# Side-chain replacements in a minibinder against a pyrroline-5-carboxylate reductase domain protein

The target is a Pseudomonadota protein containing a pyrroline-5-carboxylate reductase catalytic N-terminal domain. Its site combines a hydrophobic helical patch with loops that offer backbone groups and polar side chains for hydrogen bonding.

Target sequence: MKIGIIGAGNIGATLARKLAACGHEVKLANSKNPQSIQDLANEIGVRAVTKEDAVSDVDAVILSIPFAKYPDLRQTLSHVPEKVVVIDTSNYYPGRDGAIKEVDDGKPESIWVSEQIGRPVVKAWNAVLAATLADKGQPAGSSTRIALPVAGDDPYAEAIAQDLVEDTGFTALAAGSLESSWHQQPGTPAYCTELTLPELKSALCAADKIRAPQNRDALLARFMAPGGQFTHEQIVATNRAMTA

Starting binder, 65 residues: MSEEQREELREALFSFEEQFGDDSEYSLWARSVLDSSDDDDDDLEAAFREVIAIYQNMRLFLPNV

In silico complex, binder last:
């Protein structure tokens, strides 16, 4: 299918590489210009384009930019046909993004995103570390395959996002409505904890709406503090311990 | 500090500015170490290692970087 990706950071670039390797036609944009990512695009076999071109003549748009920047995309998305599926990969960290009162007061992150950009979204790939996404995909049927949650309100858009998650080497779990997508947000047991499908189902049920933002902020403070040096495995273990 | 270490520190500074802004404590700290003279190589080396460790943790921990 034809896919536009806005955001060429570690998640967006990895998605571009993996989806292009599956045979999808991928256009990749960032906040600057196509020239700034041309070497990357050539290396991974995708087209470097403007944001405007990334959303033109596509079946799906994947958004992978810092959470606080989502309002800037409203104009870019304003003329995109309603049939185009929009996938939100973002995560809210007030220590990075600045405080956003509506979200702090309990609005699910992707409901806020949908309102800012004027489009329905599917929340997917928000709950996977970049190195997990890059290195730990497995073929369908593997007993140790990591599962990722997909939340949304449109069965067609959700099915597309689930298929794309599967293409990246992860088991897609239909995780409910966009309103319930707070169950996969930072600081929850499902978030970046490398779980199998049965484990992920249990983790989504165990999410605590009051504890999650507290856990999120403690984890950011922990990993950004002087004196720490963490491996990938230690990051995952720390996320699991905090949310247990 | 070697030129290799300075290049690593410039990379960290760029990433802190992109994620947290030019005025963040991380950006200011990285810039301070980058701009320091070689008055005390041991203290500068320790500061360099701390900034780089935080930068590496950030890359591992924050998925949308």
């Amino acid at each position: 299918m034809k896919i536009g990706i806005i955001g060429a950071g570690n998640i967006g670039a990895t998605l571009a590489r993996k989806l292009a390797a599956c045979g999808h036609e991928v256009k990749l944009a960032n906040s600057k210009n196509p020239q700034s990512i041309q070497d990357l695009a050539n290396e991974i076999g995708v087209r470097a384009v403007t944001k405007e071109d990334a959303v033109s003549d596509v079946d799906a748009v994947i958004l992978s930019i810092p959470f606080a920047k989502y309002p800037d995309l409203r104009q870019t998305l304003s003329h995109v046909p309603e049939k185009v599926v929009v996938i939100d990969t973002s995560n809210y960290y007030p220590g990075r993004d600045g405080a956003i009162k509506e979200v702090d007061d309990g609005k699910p992150e992707s409901i806020w995103v949908s309102e800012q950009i004027g489009r329905p979204v599917v929340k997917a790939w928000n709950a996977v570390l970049a190195a997990t996404l890059a290195d730990k995909g497995q073929p369908a049927g593997s007993s140790t395959r990591i599962a990722l949650p997909v939340a949304g309100d449109d069965p067609y858009a959700e099915a597309i996002a689930q298929d794309l998650v599967e293409d990246t080497g992860f088991t897609a779990l239909a995780a409910g409505s966009l309103e319930s997508s707070w169950h996969q947000q930072p600081g929850t047991p499902a978030y970046c904890t490398e779980l199998t499908l049965p484990e992920l189902k249990s983790a989504l049920c165990a999410a605590d709406k009051i504890r999650a933002p507290q856990n999120r902020d403690a984890l950011l403070a922990r990993f950004m503090a002087p004196g720490g040096q963490f491996t990938h495995e230690q990051i995952v273990a720390t996320n699991r311990a905090m949310t247990a | 500090m070697s030129e290799e270490q300075r290049e690593e520190l410039r990379e960290a500074l760029f990433s802190f500015e992109e994620q947290f802004g030019d005025d963040s404590e991380y950006s200011l700290w990285a810039r301070s170490v980058l701009d320091s003279s070689d008055d005390d190589d041991d203290d500068l080396e320790a500061a360099f290692r701390e900034v780089i460790a935080i930068y590496q943790n950030m890359r591992l921990f924050l998925p949308n970087v």

All structures and outcomes here come from prediction, and binding has not been measured. Each round makes replacements in the incumbent, the best design so far. Residues belong to the binder unless labelled as the target's.

## Round 1: Q19H + N64S

Q19, in helix 1, rests against target R96, while N64, in the C-terminal tail, hydrogen-bonds to target N91 and the T89 backbone. The pair is predicted to be strongly deleterious. H19 keeps its partner and adds target P66, but the serine only grazes the surface, probably too short to preserve the asparagine's bonds.

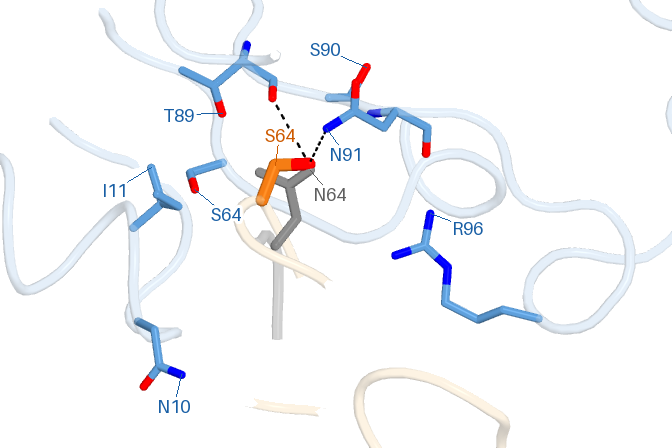
N64S near target T89 and N91, with the old side chain gray, the new one orange and target residues blue. Only one of the repeated predictions is pictured each time, with dashes for its possible hydrogen bonds; a bond that most other predictions lack is treated as absent in the text.

## Round 2: N57E + M58F + P63S

In helix 3, N57 hydrogen-bonds to the target backbone at F223, G228 and F230, and M58 touches target M224. In the tail, P63 lies against target I11, L129 and Y191. A large predicted loss follows, with no reliable placement of the binder. Glutamate lacks asparagine's hydrogen-bond donor, one possible cause among the three changes.

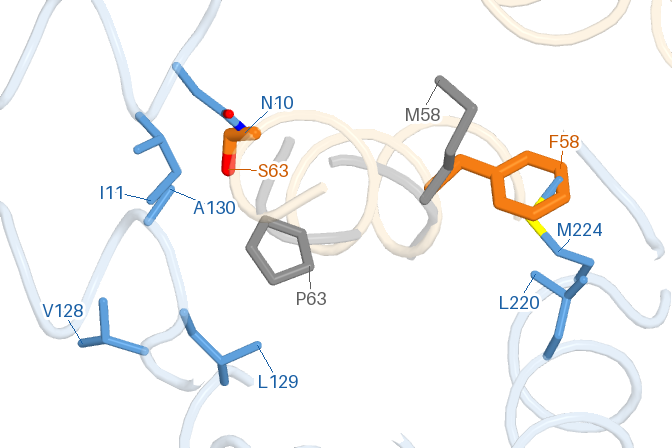
P63S + M58F overlaid on the incumbent's pose, near target I11, L129 and M224.

## Round 3: F16I + A53R + N64T

F16 in helix 1 grazes target M224, A53 in helix 3 grazes target G228 and Q229, and N64 bonds to target T89 and N91. These replacements are predicted to weaken binding greatly. R53 bonds to the target backbone at A225 and G228, but T64 makes only packing contacts. The binder shifts, pulling F20 off target M224 and I54 off target A225 and P226, which may outweigh the new bonds.

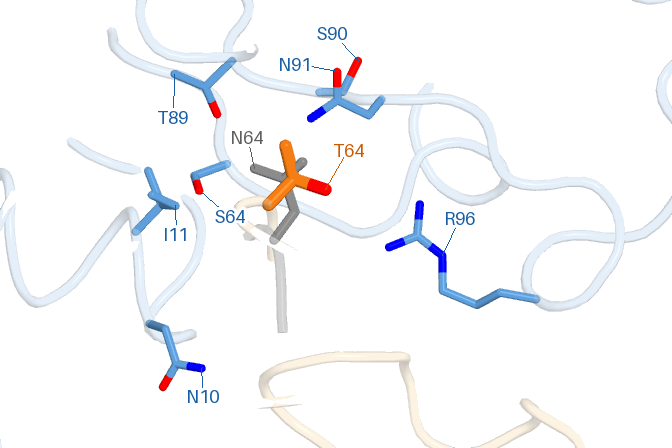
N64T beside target T89, S90 and N91.

## Round 4: I54L + F61I + V65A

In helix 3, I54 covers target M224, A225 and P226, and F61 nestles among target Y93, L219, L220, F223 and I235. The terminal V65 shares a backbone hydrogen bond with target N10. The predicted loss is large, and the binding pose becomes uncertain. Isoleucine may underfill the ring's pocket, though its effect is not isolated.

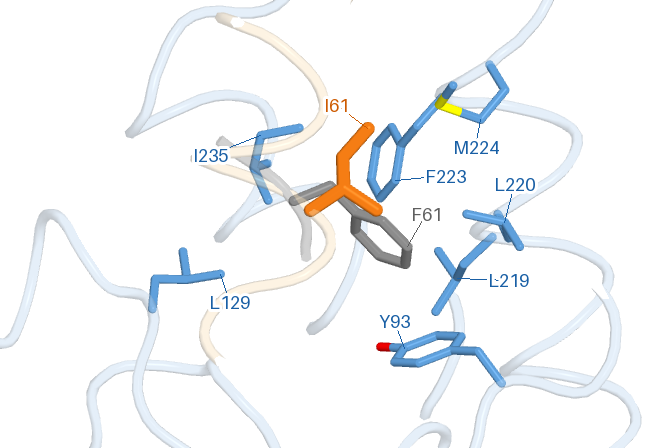
F61I among target Y93, L220, F223 and I235.

## Round 5: Q56H + P63H + V65A

Q56 in helix 3 has no stable partner, P63 contacts target I11, L129 and Y191, and V65 bonds through its backbone to target N10. The combination is predicted to be beneficial and becomes the incumbent.

H56 meets target Q229 and bonds to the target F230 backbone. H63 bonds to target N91 and the target backbone at T89, N126 and V128, while its own backbone bonds to target R96. A65 retains the link to target N10. Histidine can both donate and accept hydrogen bonds, which plausibly suits these loops, but credit belongs to the set.

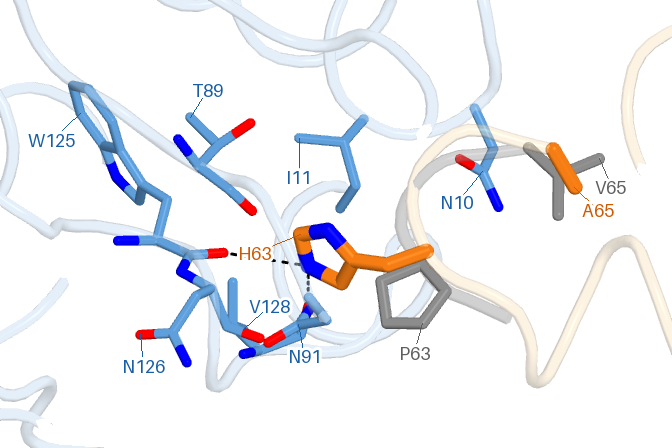
P63H + V65A near target N10, T89, N91, N126 and V128.

## Round 6: Q19Y + A53N + F61I

Q19 now hydrogen-bonds to target R96, A53 touches target G228, and F61 occupies its hydrophobic pocket. Binding is predicted to weaken sharply. With no dependable pose, contacts cannot explain the result, although F61I is shared with round 4.

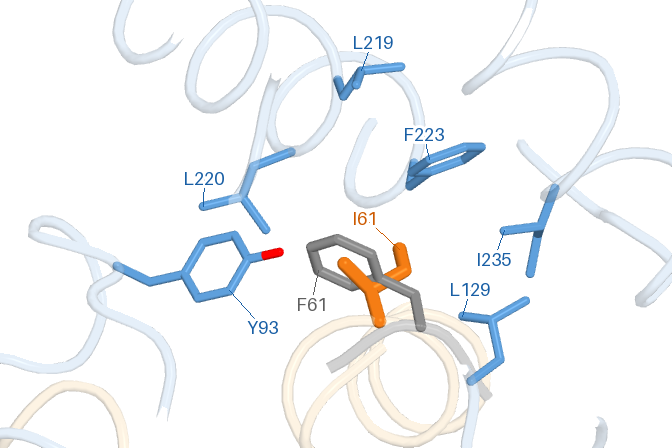
F61I surrounded by target Y93, L220, F223 and I235.

## Round 7: L60Y + F61I

L60 in helix 3 leans on target I235, and F61 contacts target Y93, L220, F223 and I235. The result is a predicted loss. Y60 adds target L129, A131 and H232, hydrogen-bonding to the last, but I61 retains only target F223. Extra contact next door apparently cannot compensate for a poorly filled pocket.

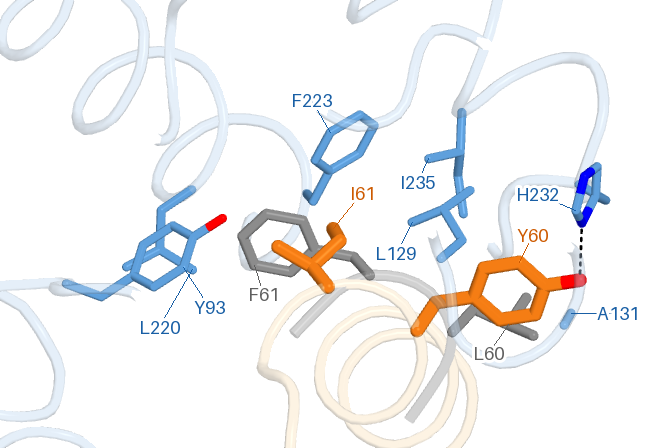
L60Y + F61I with target L129, F223, H232 and I235.

## Round 8: E17R + Y26W

E17 in helix 1 makes no lasting target contact, and Y26 in helix 2 sits against target M224. This pair is predicted to strengthen binding and is carried forward.

W26 keeps that packing and adds a hydrogen bond to the target M224 backbone, while F16 settles onto target M224 and W29 onto target P226. The indole, a broad ring system with an NH donor, is a likely contributor. R17 has no steady partner either, but an effect of the charge reversal cannot be excluded.

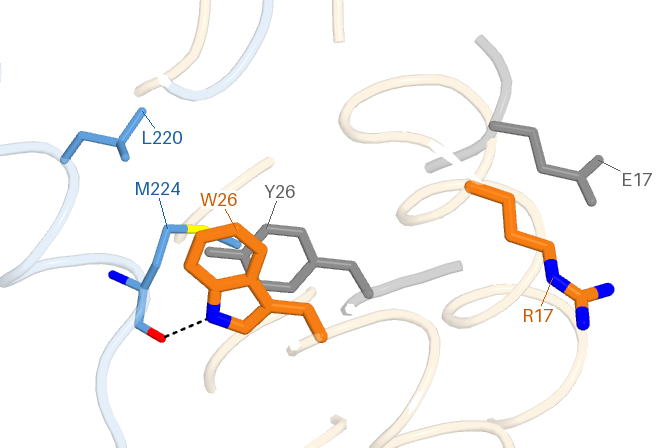
E17R + Y26W, with target L220 and M224.

## Round 9: F16M + A65R

F16 now lies on target M224, while A65 only brushes target G9 and N10. The replacements are predicted to be deleterious. M16 loses its contact, R65 finds no firm partner, and N64 loses hydrogen bonds to target S64 and I65. Either the missing ring or a bulkier tail end could be responsible.

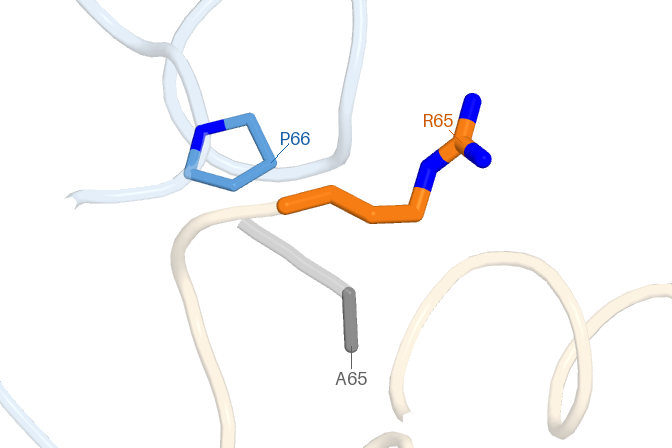
A65R near target P66, with the old binder overlaid on the new pose.

## Round 10: F16S + E50R + L62F

F16 touches target M224, and E50 in helix 3 contacts target P226 and bonds to the target G227 backbone. In the tail, L62 rests on target Y93 and R96. The predicted loss is severe, leaving no trustworthy pose. Ring removal, charge reversal and added bulk cannot be separated here.

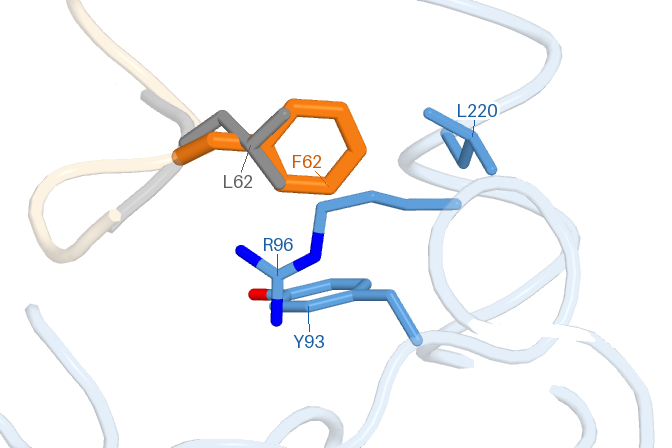
L62F beside target Y93, R96 and L220.

## Round 11: F20K + H63T

F20 in helix 1 spans target G95, R96, L220 and M224, and H63 bonds to target T89, N91, R96 and V128. Replacing both is predicted to be highly deleterious. K20 keeps only target R96, a like charge, and T63 hydrogen-bonds only to target N91. W26, W29 and I54 also lose contacts, suggesting that the hydrophobic cluster loosens.

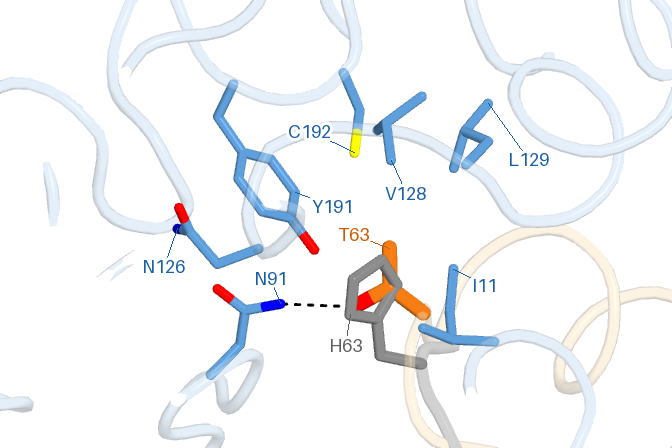
H63T near target N91, V128 and L129.

## Round 12: H56F + H63P + N64D

H56 bonds to target Q229 and F230, H63 holds its loop network, and N64 bonds to target N10, S64 and I65. The set is predicted to be neutral, so the incumbent stays. F56 still covers target Q229, P63 fits against target N91 and Y93, and D64 bonds to the target N10 backbone. The histidines thus seem dispensable in this combination, perhaps because the tail finds another fit.

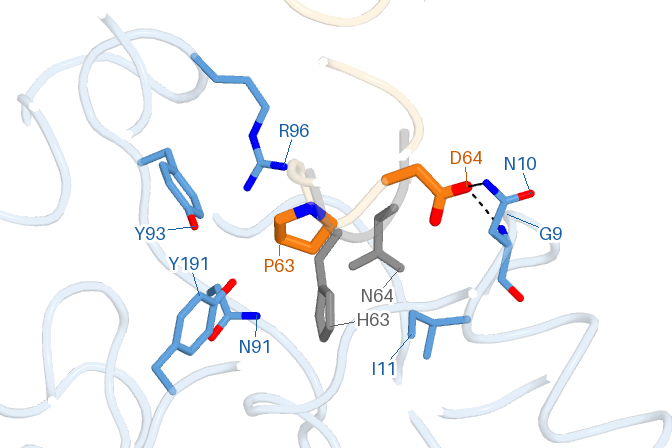
H63P + N64D near target G9, N10, N91 and Y93.

## Round 13: N57M + F61Y

N57 bonds to the target backbone at F223, G228 and F230, while F61 contacts target L220, F223, M224 and I235. A large predicted loss results. Y61 still occupies the pocket, but M57 packs without hydrogen bonding, and F16, W26 and W29 lose contacts. As in round 2, removing the amide is a plausible cause, though the added hydroxyl may also matter.

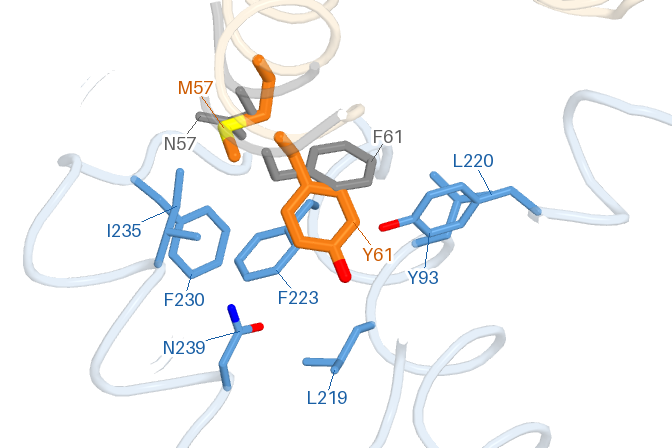
N57M + F61Y among target Y93, F223, F230 and I235.

## Round 14: M58Y + R59N

M58 lies against target M224, and its helix 3 neighbour R59 skims target N10. The change is predicted to weaken binding substantially. Y58 keeps the methionine's partner and N59 has none, while L62, H63 and N64 all lose contacts. The rigid ring or the asparagine, a poorer helix former, may disturb the tail.

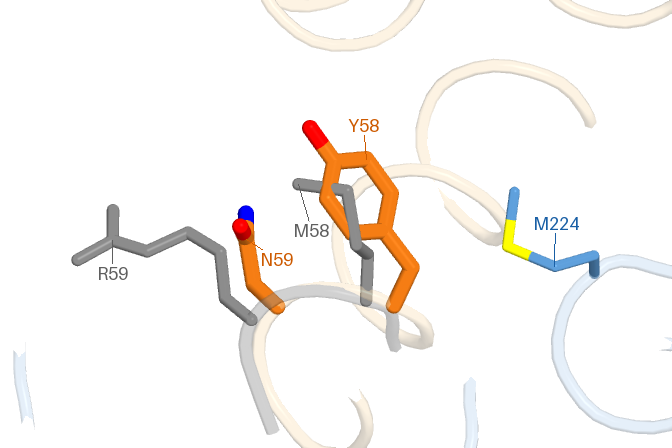
M58Y + R59N, with target M224.

## Round 15: M58L + L62H

M58 contacts target M224, and L62 sits on target Y93 and R96 with its backbone bonded to target N10. This pair is predicted to be strongly deleterious, and the binder cannot be placed reliably. Branching at 58 or a polar ring at 62 might fit badly, but there are no contacts to judge by.

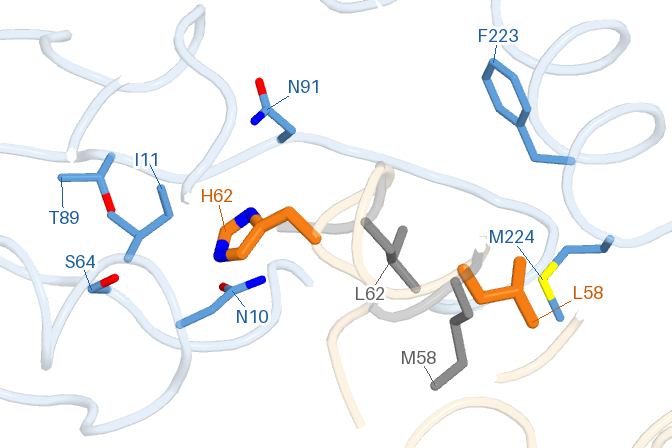
M58L + L62H overlaid on the incumbent's pose, with target N10, N91 and M224.

## Round 16: F16N + E50D + A65T

F16 touches target M224, E50 reaches target P226 and G227, and A65 is scarcely engaged. The predicted loss is large. D50 keeps target P226 but misses the target G227 backbone, probably because it is one carbon shorter. N16 and T65 make no stable contact, and both F20 and W26 lose interactions with target M224.

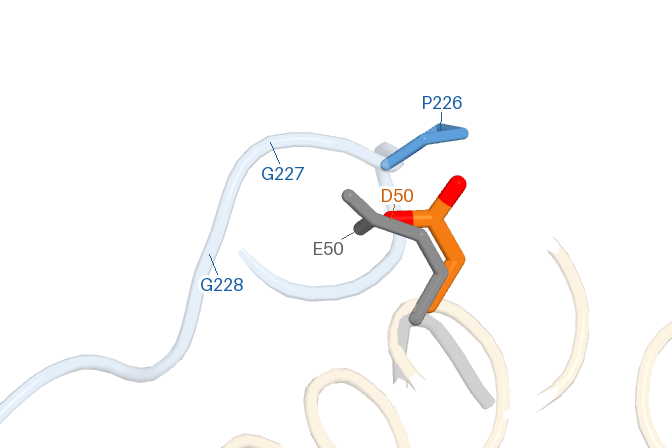
E50D beside target P226, G227 and G228.

## Round 17: L62Y + N64Q

L62 rests on target Y93 and R96, and N64 bonds to target N10, S64 and I65. Binding is predicted to weaken markedly. Y62 trades target R96 for L220, and Q64 loses the hydrogen bonds. Glutamine carries the same amide as asparagine, so reach may matter, unless the tyrosine is displacing the tail.

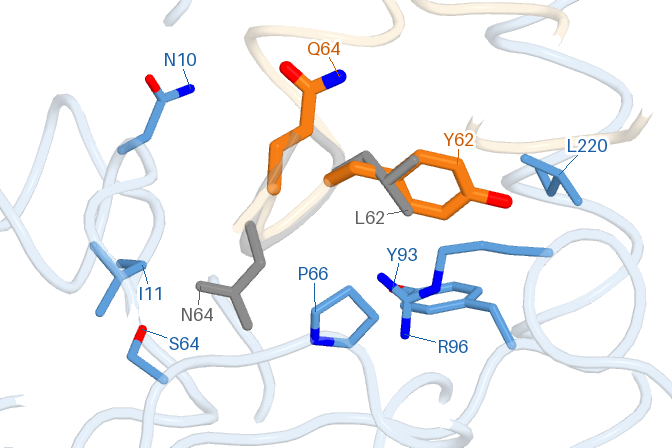
L62Y + N64Q near target N10, S64, Y93 and L220.

## The final design

The best design is the round 8 incumbent, carrying E17R + Y26W + Q56H + P63H + V65A, a large predicted gain over the start.

Final sequence: MSEEQREELREALFSFREQFGDDSEWSLWARSVLDSSDDDDDDLEAAFREVIAIYHNMRLFLHNA

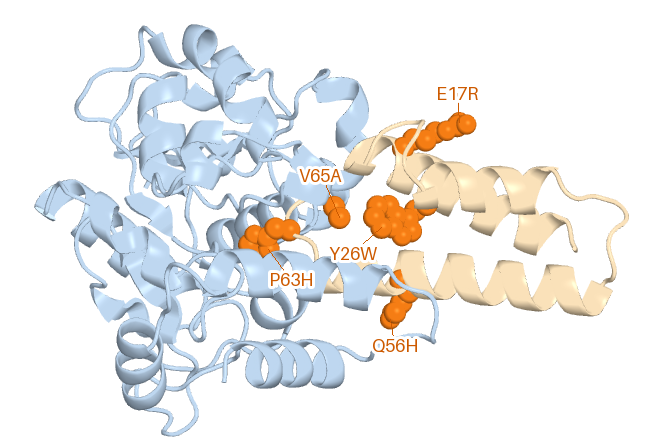
The final complex, with the target pale blue, the binder pale orange and side chains that differ from the start as orange spheres.

## What this target wants from a binder

The predictions favor hydrophobic cover over target L220 to P226, supplied by F16, F20, W26, W29, I54 and M58, with phenylalanine at 61 filling the pocket beside target F223 and I235. Along the adjoining target loop, they favor polar groups that reach its backbone, notably asparagine at 57 and glutamate at 50. Histidine or phenylalanine at 56 can cover target Q229.

In the tail, they favor leucine at 62, a small residue at 65, and either H63 with N64 or, alongside F56, P63 with D64.

Predicted losses accompany removing the rings at 16, 20 or 61, replacing N57 or M58, placing rings at 62, and putting serine, threonine or glutamine at 64. Because every round combines replacements, these preferences are inferences about individual positions.